# Shaping a minibinder against cytochrome c-552

The target is cytochrome c-552 from Thermaceae: MKRTLMAFLLLGGLALAQADGAKIYAQCAGCHQQNGQGIPGAFPPLAGHVAEILAKEGGREYLILVLLYGLQGQIEVKGMKYNGVMSSFAQLKDEEIAAVLNHIATAWGDAKKVKGFKPFTAEEVKKLRAKKLTPQQVLAERKKLGLK

The starting binder has 93 residues: QSQLQELDRAFRKQKRKFEREMREGPSAELNAYAMRIYRNLGEALKNYAEEEMSKEDQRELAELFRELEKETDAKKAAELLTEILEIMKERAQ

Co-folded model of the target and the binder:
């Protein structure tokens, strides 16, 4: 009787958000929405699509490049075309970019679909900051992965 | 229809959020964040109009889209988007 009540209290008392990643995602949610589903035809989903990207060799690096340098041009996600501009977030610190990518990868179950997923690190971001790509070159990186 | 309704809903939600945040602590940073979202919503609406609406309707909206492209104040951008969406929703029926 009393032991069953303790289990409920433990489950209800611990809701720790990844404070930096979730807080930074608030800047993205206006377009990609809080649930990561985007708006069909206007803003591509992240939920589910991030797993598809991470399954590709080079997918982690591509995601970092999108945040560092933006993305411009036509892509296809889950059979729907998107054509526009995602602005660079290069003003974010390396650890902030890693944190928001970790939020994106985990908030909707994508990381669980990827064997051997490891959290993004600030060192990965720092390495790619030297590439200095244009948003069109980031689209070319997407195409190299075999993504549409 | 469904895409236009979703864009309208996203805009209204963002407008309420921006207005609340500006009352609590106005800043150039908040204006810049809102402008990023409003420009992207405007681009999506322009694409919708080009794909789904008549040339007459597109001409009606053209000045409003041009004004939005030049706008840097998020409050004024929201007023333009409100007007654009009202016209587009009326014409979509």
């Amino acid at each position: 009787m009393k032991r069953t009540l303790m289990a409920f209290l433990l489950l209800g008392g611990l809701a720790l958000a990844q404070a930096d990643g979730a807080k930074i995602y608030a800047q993205c949610a206006g377009c990609h929405q809080q649930n990561g589903q985007g708006i069909p035809g206007a803003f591509p989903p992240l939920a589910g699509h991030v797993a598809e990207i991470l399954a590709k060799e080079g997918g982690r690096e591509y995601l970092i490049l999108v945040l560092l340098y933006g993305l411009q041009g036509q892509i296809e996600v889950k059979g729907m075309k998107y054509n526009g501009v995602m602005s660079s977030f290069a003003q974010l610190k390396d650890e902030e970019i890693a944190a928001v990518l970790n939020h994106i990868a985990t908030a909707w179950g994508d990381a669980k679909k990827v064997k051997g997923f490891k959290p993004f690190t600030a060192e990965e971001v720092k390495k790619l900051r030297a590439k200095k790509l244009t948003p069109q070159q980031v689209l070319a990186e997407r195409k190299k992965l075999g993504l549409k | 229809q469904s895409q236009l309704q979703e864009l309208d809903r996203a805009f209204r939600k963002q407008k309420r959020k921006f207005e609340r945040e500006m009352r609590e602590g106005p800043s150039a940073e908040l204006n810049a964040y809102a402008m990023r979202i409003y420009r992207n919503l405007g681009e999506a609406l322009k694409n919708y109009a080009e794909e789904e609406m008549s040339k007459e309707d597109q001409r009606e909206l053209a000045e409003l889209f041009r004004e939005l492209e030049k706008e840097t104040d998020a409050k004024k951008a929201a007023e333009l988007l409100t007007e654009i969406l009202e016209i587009m929703k009326e014409r979509a029926q």

The binder's first two helices face a site made largely of loops. On the target, it spans a helical stretch around Gln27, Gly30 and Cys31, a loop from Ile39 to Phe43, and a segment from Asn83 to Gln91. All structures and binding effects here, however plausible, are computed predictions rather than measurements.

Each trial modifies the running best, initially the starting binder, and is compared with it.

## Around the target's Phe43 loop

Trial 1. Is Gln3Val/Leu41Tyr/Glu43Leu positive, negative or null for affinity? Binder Gln3 grazes target Pro40 to Ala42, binder Leu41 rests on target Phe43, and binder Glu43 has no steady partner.

Prediction: Strongly positive, most likely. This becomes the running best.

Binder Tyr41 keeps target Phe43 and adds a hydrogen bond to the Gly30 backbone. Binder Val3 meets target Gly41, and binder Leu43 covers target Gly84 and Val85. Tyrosine offers both a ring for packing and a hydroxyl for bonding, which may suit this spot, though all three replacements share the credit.

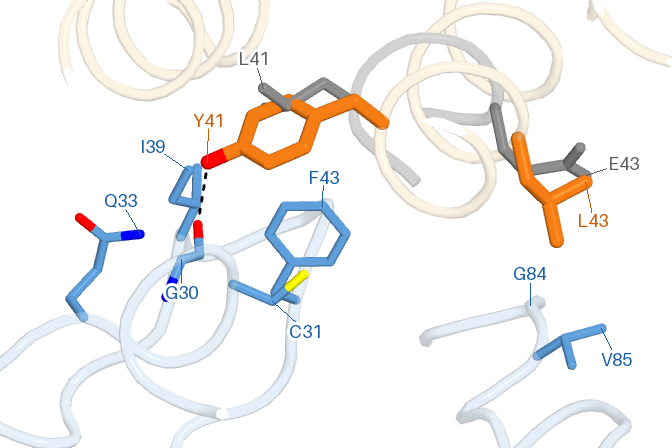
Leu41Tyr and Glu43Leu, with old side chains gray, new ones orange, and target residues including Gly30, Phe43 and Val85 blue. Here and below, any dashes link polar atoms that lie close in one sampled model; the text counts only contacts that most of the models share.

Trial 2. What happens to binding with Glu6Gln/Ala44Gly/Asn47Gln? Binder Glu6 brushes target Ile39, Ala44 sits against target Phe43, and Asn47 hydrogen-bonds to the target's Asn83 backbone.

Prediction: Binding probably deteriorates, so the running best stands.

Binder Gln47 bonds to the backbones of target Lys81 and Asn83, but Gly44 and the unchanged Leu7 lose their packing on target Phe43. Glycine removes a methyl group and tends to loosen helices, perhaps outweighing the extra bond.

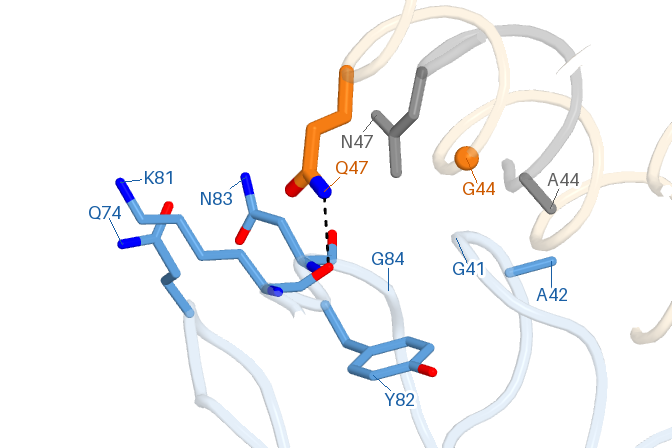
Asn47Gln and Ala44Gly near target Ala42, Lys81 and Asn83.

Trial 3. Is Leu7Ile/Ile37Trp/Ala44Glu worth making? Binder Leu7 lies against target Ala42 and Phe43, Ile37 skims target Gln27 and Cys31, and Ala44 meets target Phe43.

Prediction: Probably not; binding is expected to fall sharply. The variant is dropped.

No reliable binding arrangement emerges, so there are no new contacts to interpret. Bulky tryptophan, or a charge beside the target's phenylalanine, could plausibly disrupt the fit.

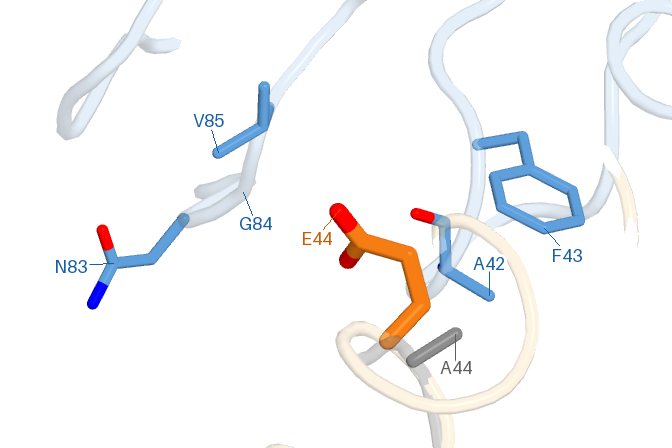
Ala44Glu, overlaid on the earlier design's pose, near target Ala42, Phe43 and Val85.

## Between the target's Gly30 and Gly41

Trial 4. How is binding affected by Val3Ile/Tyr33Ser/Ile37Leu? Binder Val3 touches target Gly41, while Tyr33 leans on target Gln27 and bonds to the Ala26 backbone. Binder Ile37 only skims target Gln27 and Cys31.

Prediction: Positively, as modelled. All three replacements carry forward.

Binder Ile3 keeps target Gly41, Leu37 settles on target Gly30, and Ser33 gives up the hydrogen bond. Glycines leave backbone accessible, so covering them with nonpolar side chains may compensate.

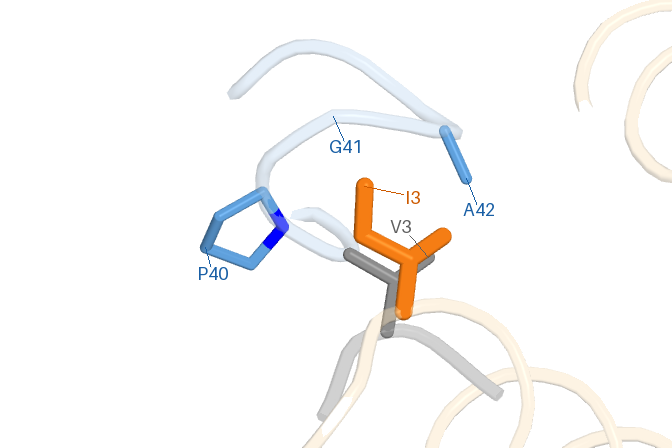
Val3Ile beside target Pro40, Gly41 and Ala42.

Trial 5. Is Ile3Gln/Leu37Ile/Tyr41Leu affinity-enhancing, affinity-reducing or neutral? Binder Ile3 and Leu37 cover target Gly41 and Gly30, respectively. Binder Tyr41 nestles against target Gly30, Cys31 and Phe43, with its backbone hydrogen bond.

Prediction: Strongly affinity-reducing, as computed. Nothing is kept.

The binder shifts, putting its Leu41 on target Ala42 and its Ile37 on target Ile39 and Phe43, while Gln3 leaves target Gly41. Losing the tyrosine may remove an anchor that positions the helices.

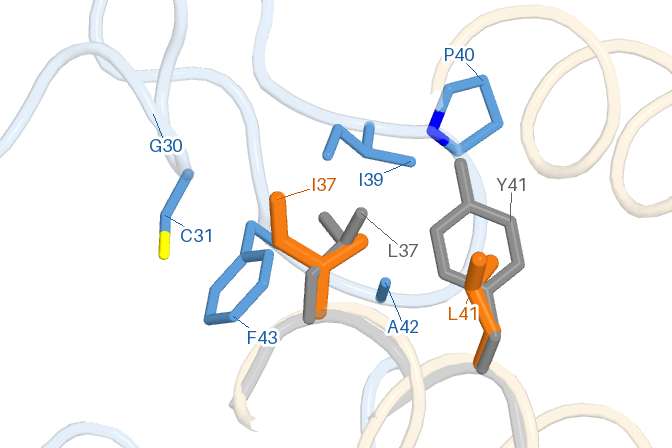
Tyr41Leu and Leu37Ile near target Gly30, Ala42 and Phe43, with the old binder overlaid on the new pose.

Trial 6. Does Ile3Met/Arg36Pro/Tyr41Ile rate as positive, negative or null? Binder Ile3 meets target Gly41, Arg36 lightly touches target Gln27 and the Phe89 region, and Tyr41 bridges target Gly30 and Phe43.

Prediction: Very negative, most likely. The running best holds.

Neither Pro36 nor Ile41 of the binder keeps a steady contact, and Met3 only grazes the target. Proline lacks the backbone hydrogen a helix needs, which probably compounds the loss of tyrosine.

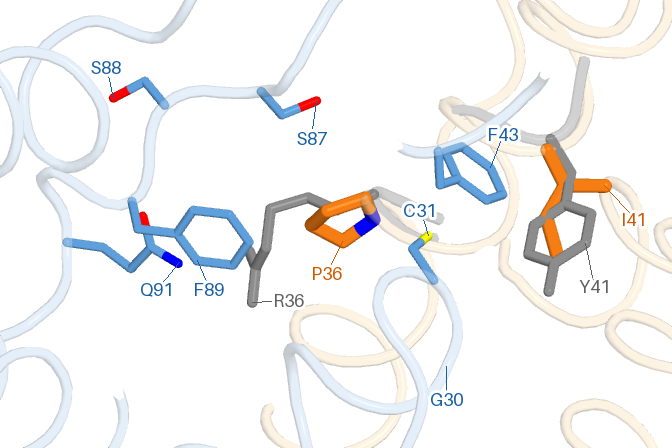
Tyr41Ile and Arg36Pro with target Gly30, Phe43 and Phe89.

Trial 7. What happens when the binder carries Lys17Gln/Leu37Ala/Ala44Gly? Its Lys17 brushes target Ala26, Leu37 covers target Gly30, and Ala44 meets target Phe43.

Prediction: Binding probably weakens, and the variant is set aside.

Binder Ala37 contacts target Gln27 instead, Gly44 hardly reaches target Phe43, and the unchanged Tyr41 loses its hydrogen bond. Trimming side chains on both sides of the tyrosine may leave it poorly seated.

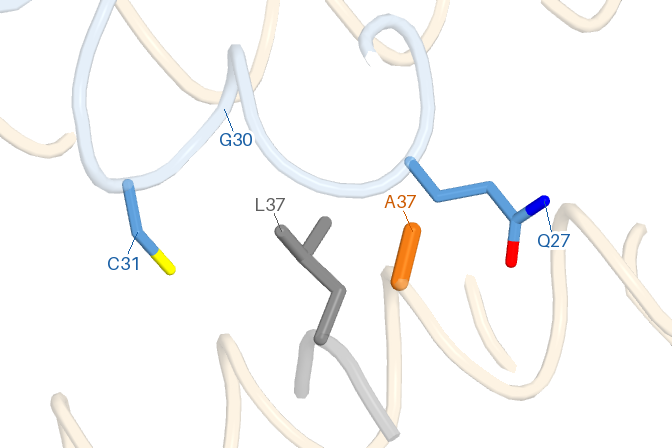
Leu37Ala beside target Gln27, Gly30 and Cys31.

Trial 8. Would Ile3Thr/Ala10Asn/Arg36Thr pay off? Binder Ile3 rests on target Gly41, Ala10 grazes target Gln33 and Ile39, and Arg36 skirts the target's Phe89 region.

Prediction: Not for binding; little change is expected. The running best stays.

Binder Thr3 adds a hydrogen bond to the target's Pro40 backbone, Asn10 meets target Ile39, and Thr36 brushes target Ser87. Polar groups must shed water to make contacts, which may cancel the benefit.

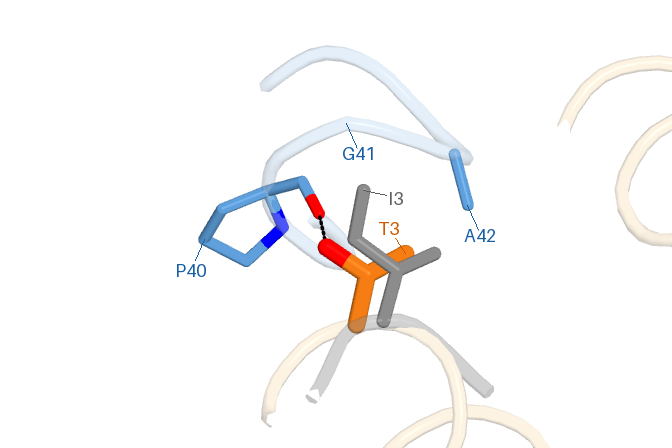
Ile3Thr beside target Pro40, Gly41 and Ala42.

## Along the target's Asn83 to Gln91 segment

Trial 9. How does binding respond to Ser33Leu/Arg36Lys/Asn47Thr? Binder Ser33 and Arg36 make glancing contact around target Gln27 and Phe89, while Asn47 bonds to the target's Asn83 backbone.

Prediction: Negatively, as modelled. These replacements are discarded.

Binder Leu33 presses on target Gln27, Lys36 bonds to target Gln91 and the Ser88 backbone, and Thr47 preserves the bond to target Asn83. These richer contacts do not explain the decline.

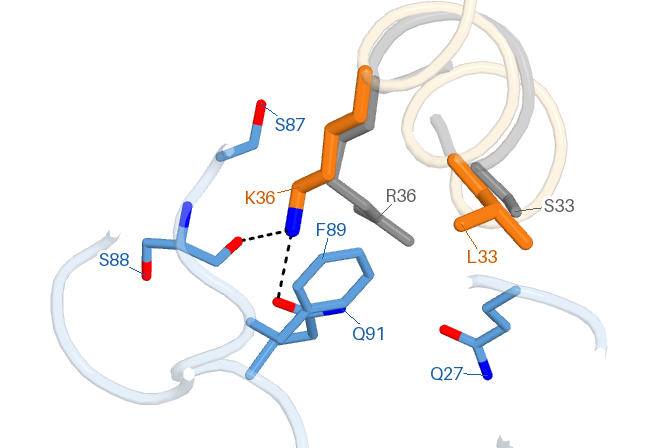
Arg36Lys and Ser33Leu with target Gln27, Ser88 and Gln91.

Trial 10. Does Gln14Arg/Asn40Arg/Leu43Phe enhance affinity, reduce it or leave it alone? Binder Gln14 meets target Gly30, and Leu43 meets target Val85. Binder Asn40 sits lightly among target Cys31, Phe43, Val85 and Ser87.

Prediction: A large reduction is expected. The running best is unchanged.

Binder Arg14 bonds to the target's Ala26 backbone, Arg40 reaches target Cys31 and Phe89, and the new phenylalanine covers target Gly84 and Val85. Contacts alone do not account for the loss, but burying arginine's charge among nonpolar groups could be costly.

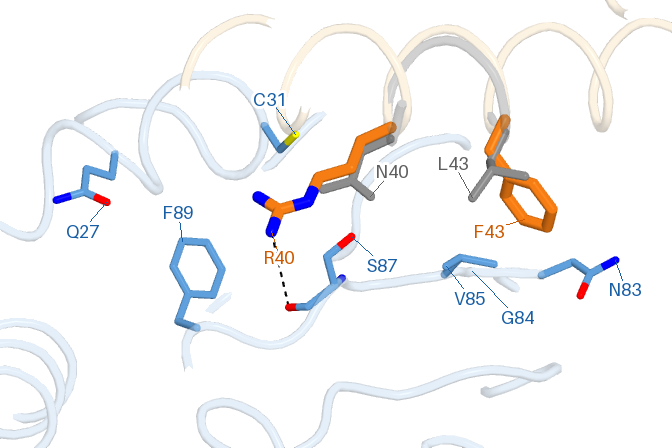
Asn40Arg and Leu43Phe near target Cys31, Val85 and Phe89.

Trial 11. Positive, negative or null for Asn40Ser/Tyr41Leu/Asn47Asp? Binder Asn40 grazes target Cys31 and its surroundings, while Tyr41 and Asn47 bond to the target backbone at Gly30 and Asn83.

Prediction: Heavily negative, most likely. None is retained.

Binder Ser40 remains in loose contact and Leu41 still meets target Phe43, but both hydrogen bonds disappear. Neither leucine nor charged aspartate has a side-chain donor, a plausible reason for the drop.

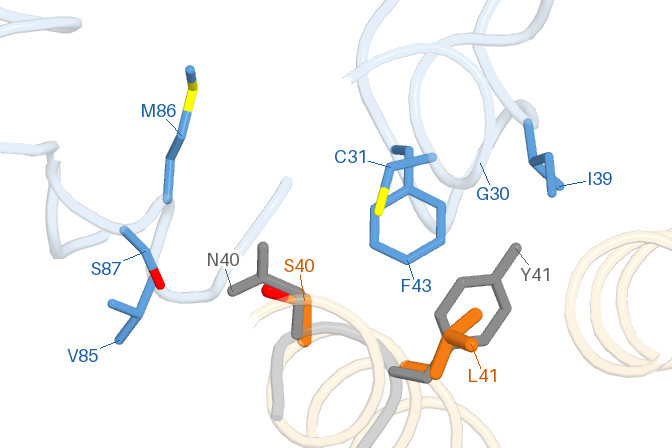
Tyr41Leu and Asn40Ser with target Gly30, Cys31 and Phe43.

Trial 12. What becomes of binding with Lys17Val/Ser33Glu/Asn40Trp? The three original binder residues make only light contact, around target Ala26, Gln27 and Cys31, respectively.

Prediction: Binding probably deteriorates greatly. The running best remains.

Binder Trp40 spreads across target Cys31, Phe43, Met86, Ser87 and Phe89 and bonds to the Val85 backbone. Binder Val17 loses touch, and Glu33 stays marginal. The added contacts leave the result unexplained, though the large ring may crowd the interface.

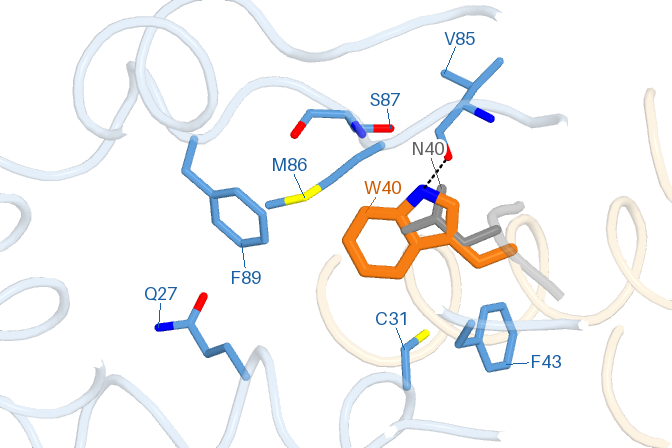
Asn40Trp among target Cys31, Phe43, Val85 and Phe89.

## Across the target's Gly30, Ile39 and Phe43

Trial 13. Is Ala10Leu/Arg36Asn/Tyr41Glu worthwhile? Binder Ala10 and Arg36 skim the target near Ile39 and Phe89, while Tyr41 lies against target Gly30, Cys31 and Phe43.

Prediction: Probably not; a steep fall in binding is predicted. The variant is dropped.

Binder Leu10 reaches target Gly30 as Gln14 loses that contact, and Glu41 scarcely touches target Phe43. A carboxylate seems a poor substitute for tyrosine on this largely nonpolar patch.

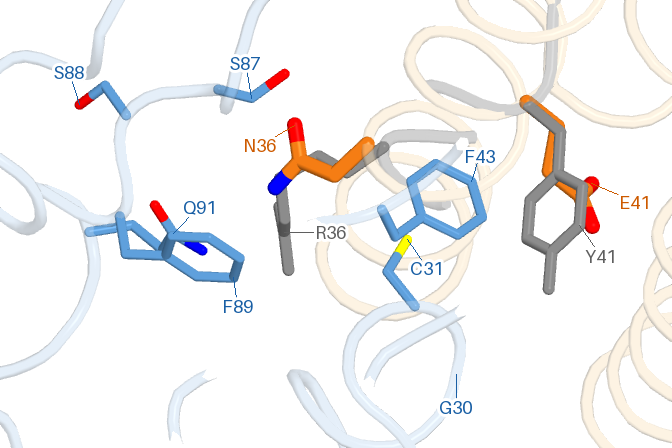
Tyr41Glu and Arg36Asn near target Gly30, Phe43 and Phe89.

Trial 14. How is binding affected by Glu6Gly/Leu7Val/Tyr41Gln? Binder Glu6 rests on target Ile39, Leu7 on target Ala42 and Phe43, and Tyr41 on target Gly30, Cys31 and Phe43.

Prediction: Very negatively, as computed. Nothing carries forward.

Binder Gln41 retains the bond to target Gly30 and contact with Phe43, but loses the other packing. Binder Gly6 and Val7 only brush the loop. The hydrogen bond apparently cannot make up for so much lost surface.

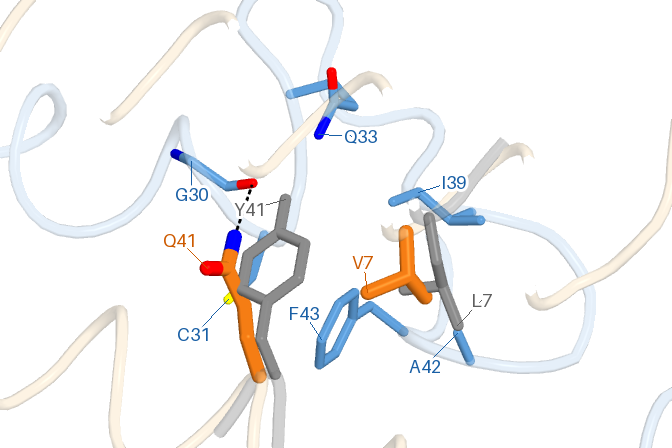
Tyr41Gln and Leu7Val with target Gly30, Ala42 and Phe43.

Trial 15. Is Glu6Gln/Gln14His/Leu37Ile affinity-enhancing, affinity-reducing or neutral? Binder Glu6 contacts target Ile39, while Gln14 and Leu37 both lie against target Gly30.

Prediction: Affinity-enhancing, as modelled. This becomes the running best.

Binder Gln6 and Ile37 keep the same partners, His14 eases away from target Gly30, and the unchanged Arg36 settles on target Phe89. A subtle improvement in fit may be responsible, but no single replacement can be credited.

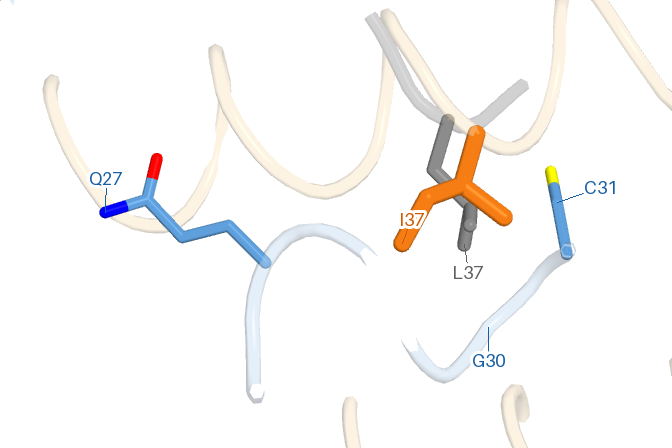
Leu37Ile beside target Gln27, Gly30 and Cys31.

## The whole interface

The overall best design is: QSILQQLDRAFRKHKRKFEREMREGPSAELNASAMRIYRNYGLALKNYAEEEMSKEDQRELAELFRELEKETDAKKAAELLTEILEIMKERAQ

It carries Gln3Ile/Glu6Gln/Gln14His/Tyr33Ser/Leu41Tyr/Glu43Leu and is predicted to bind far better than the start.

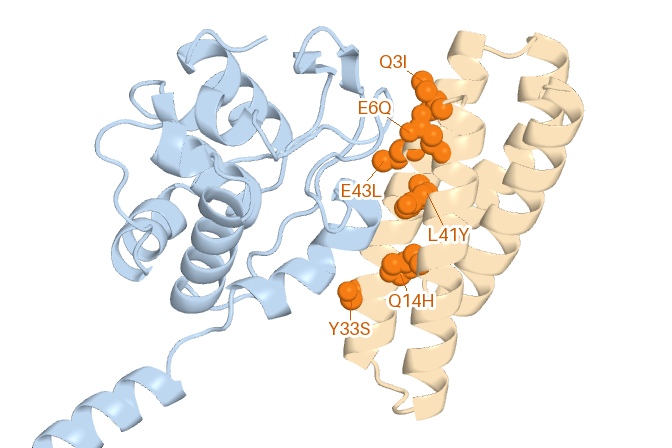
The final complex, with the target pale blue, the binder pale orange, and side chains that differ from the start as orange spheres.

Because replacements always come in groups, the preferences at each position are inferences. The predictions most consistently favor tyrosine at binder position 41, covering target Gly30, Cys31 and Phe43 while bonding to the Gly30 backbone. Around it, they favor nonpolar binder side chains: Ile3 on target Gly41, Leu7 and compact Ala44 on target Phe43, isoleucine or leucine at 37 on target Gly30, and Leu43 on target Val85.

Among polar binder residues, they favor Asn40 against target Cys31 and Asn47 bonded to the target's Asn83 backbone. Binder Gln6 and Arg36 complete the interface on target Ile39 and Phe89.

In the binder, the predictions argue against replacing Tyr41, putting glycine or proline in the contact helices, adding bulk at 37 or 40, and placing charge at 40, 41 or 44. They favor a close, mostly nonpolar fit with a few backbone hydrogen bonds over simply adding contacts.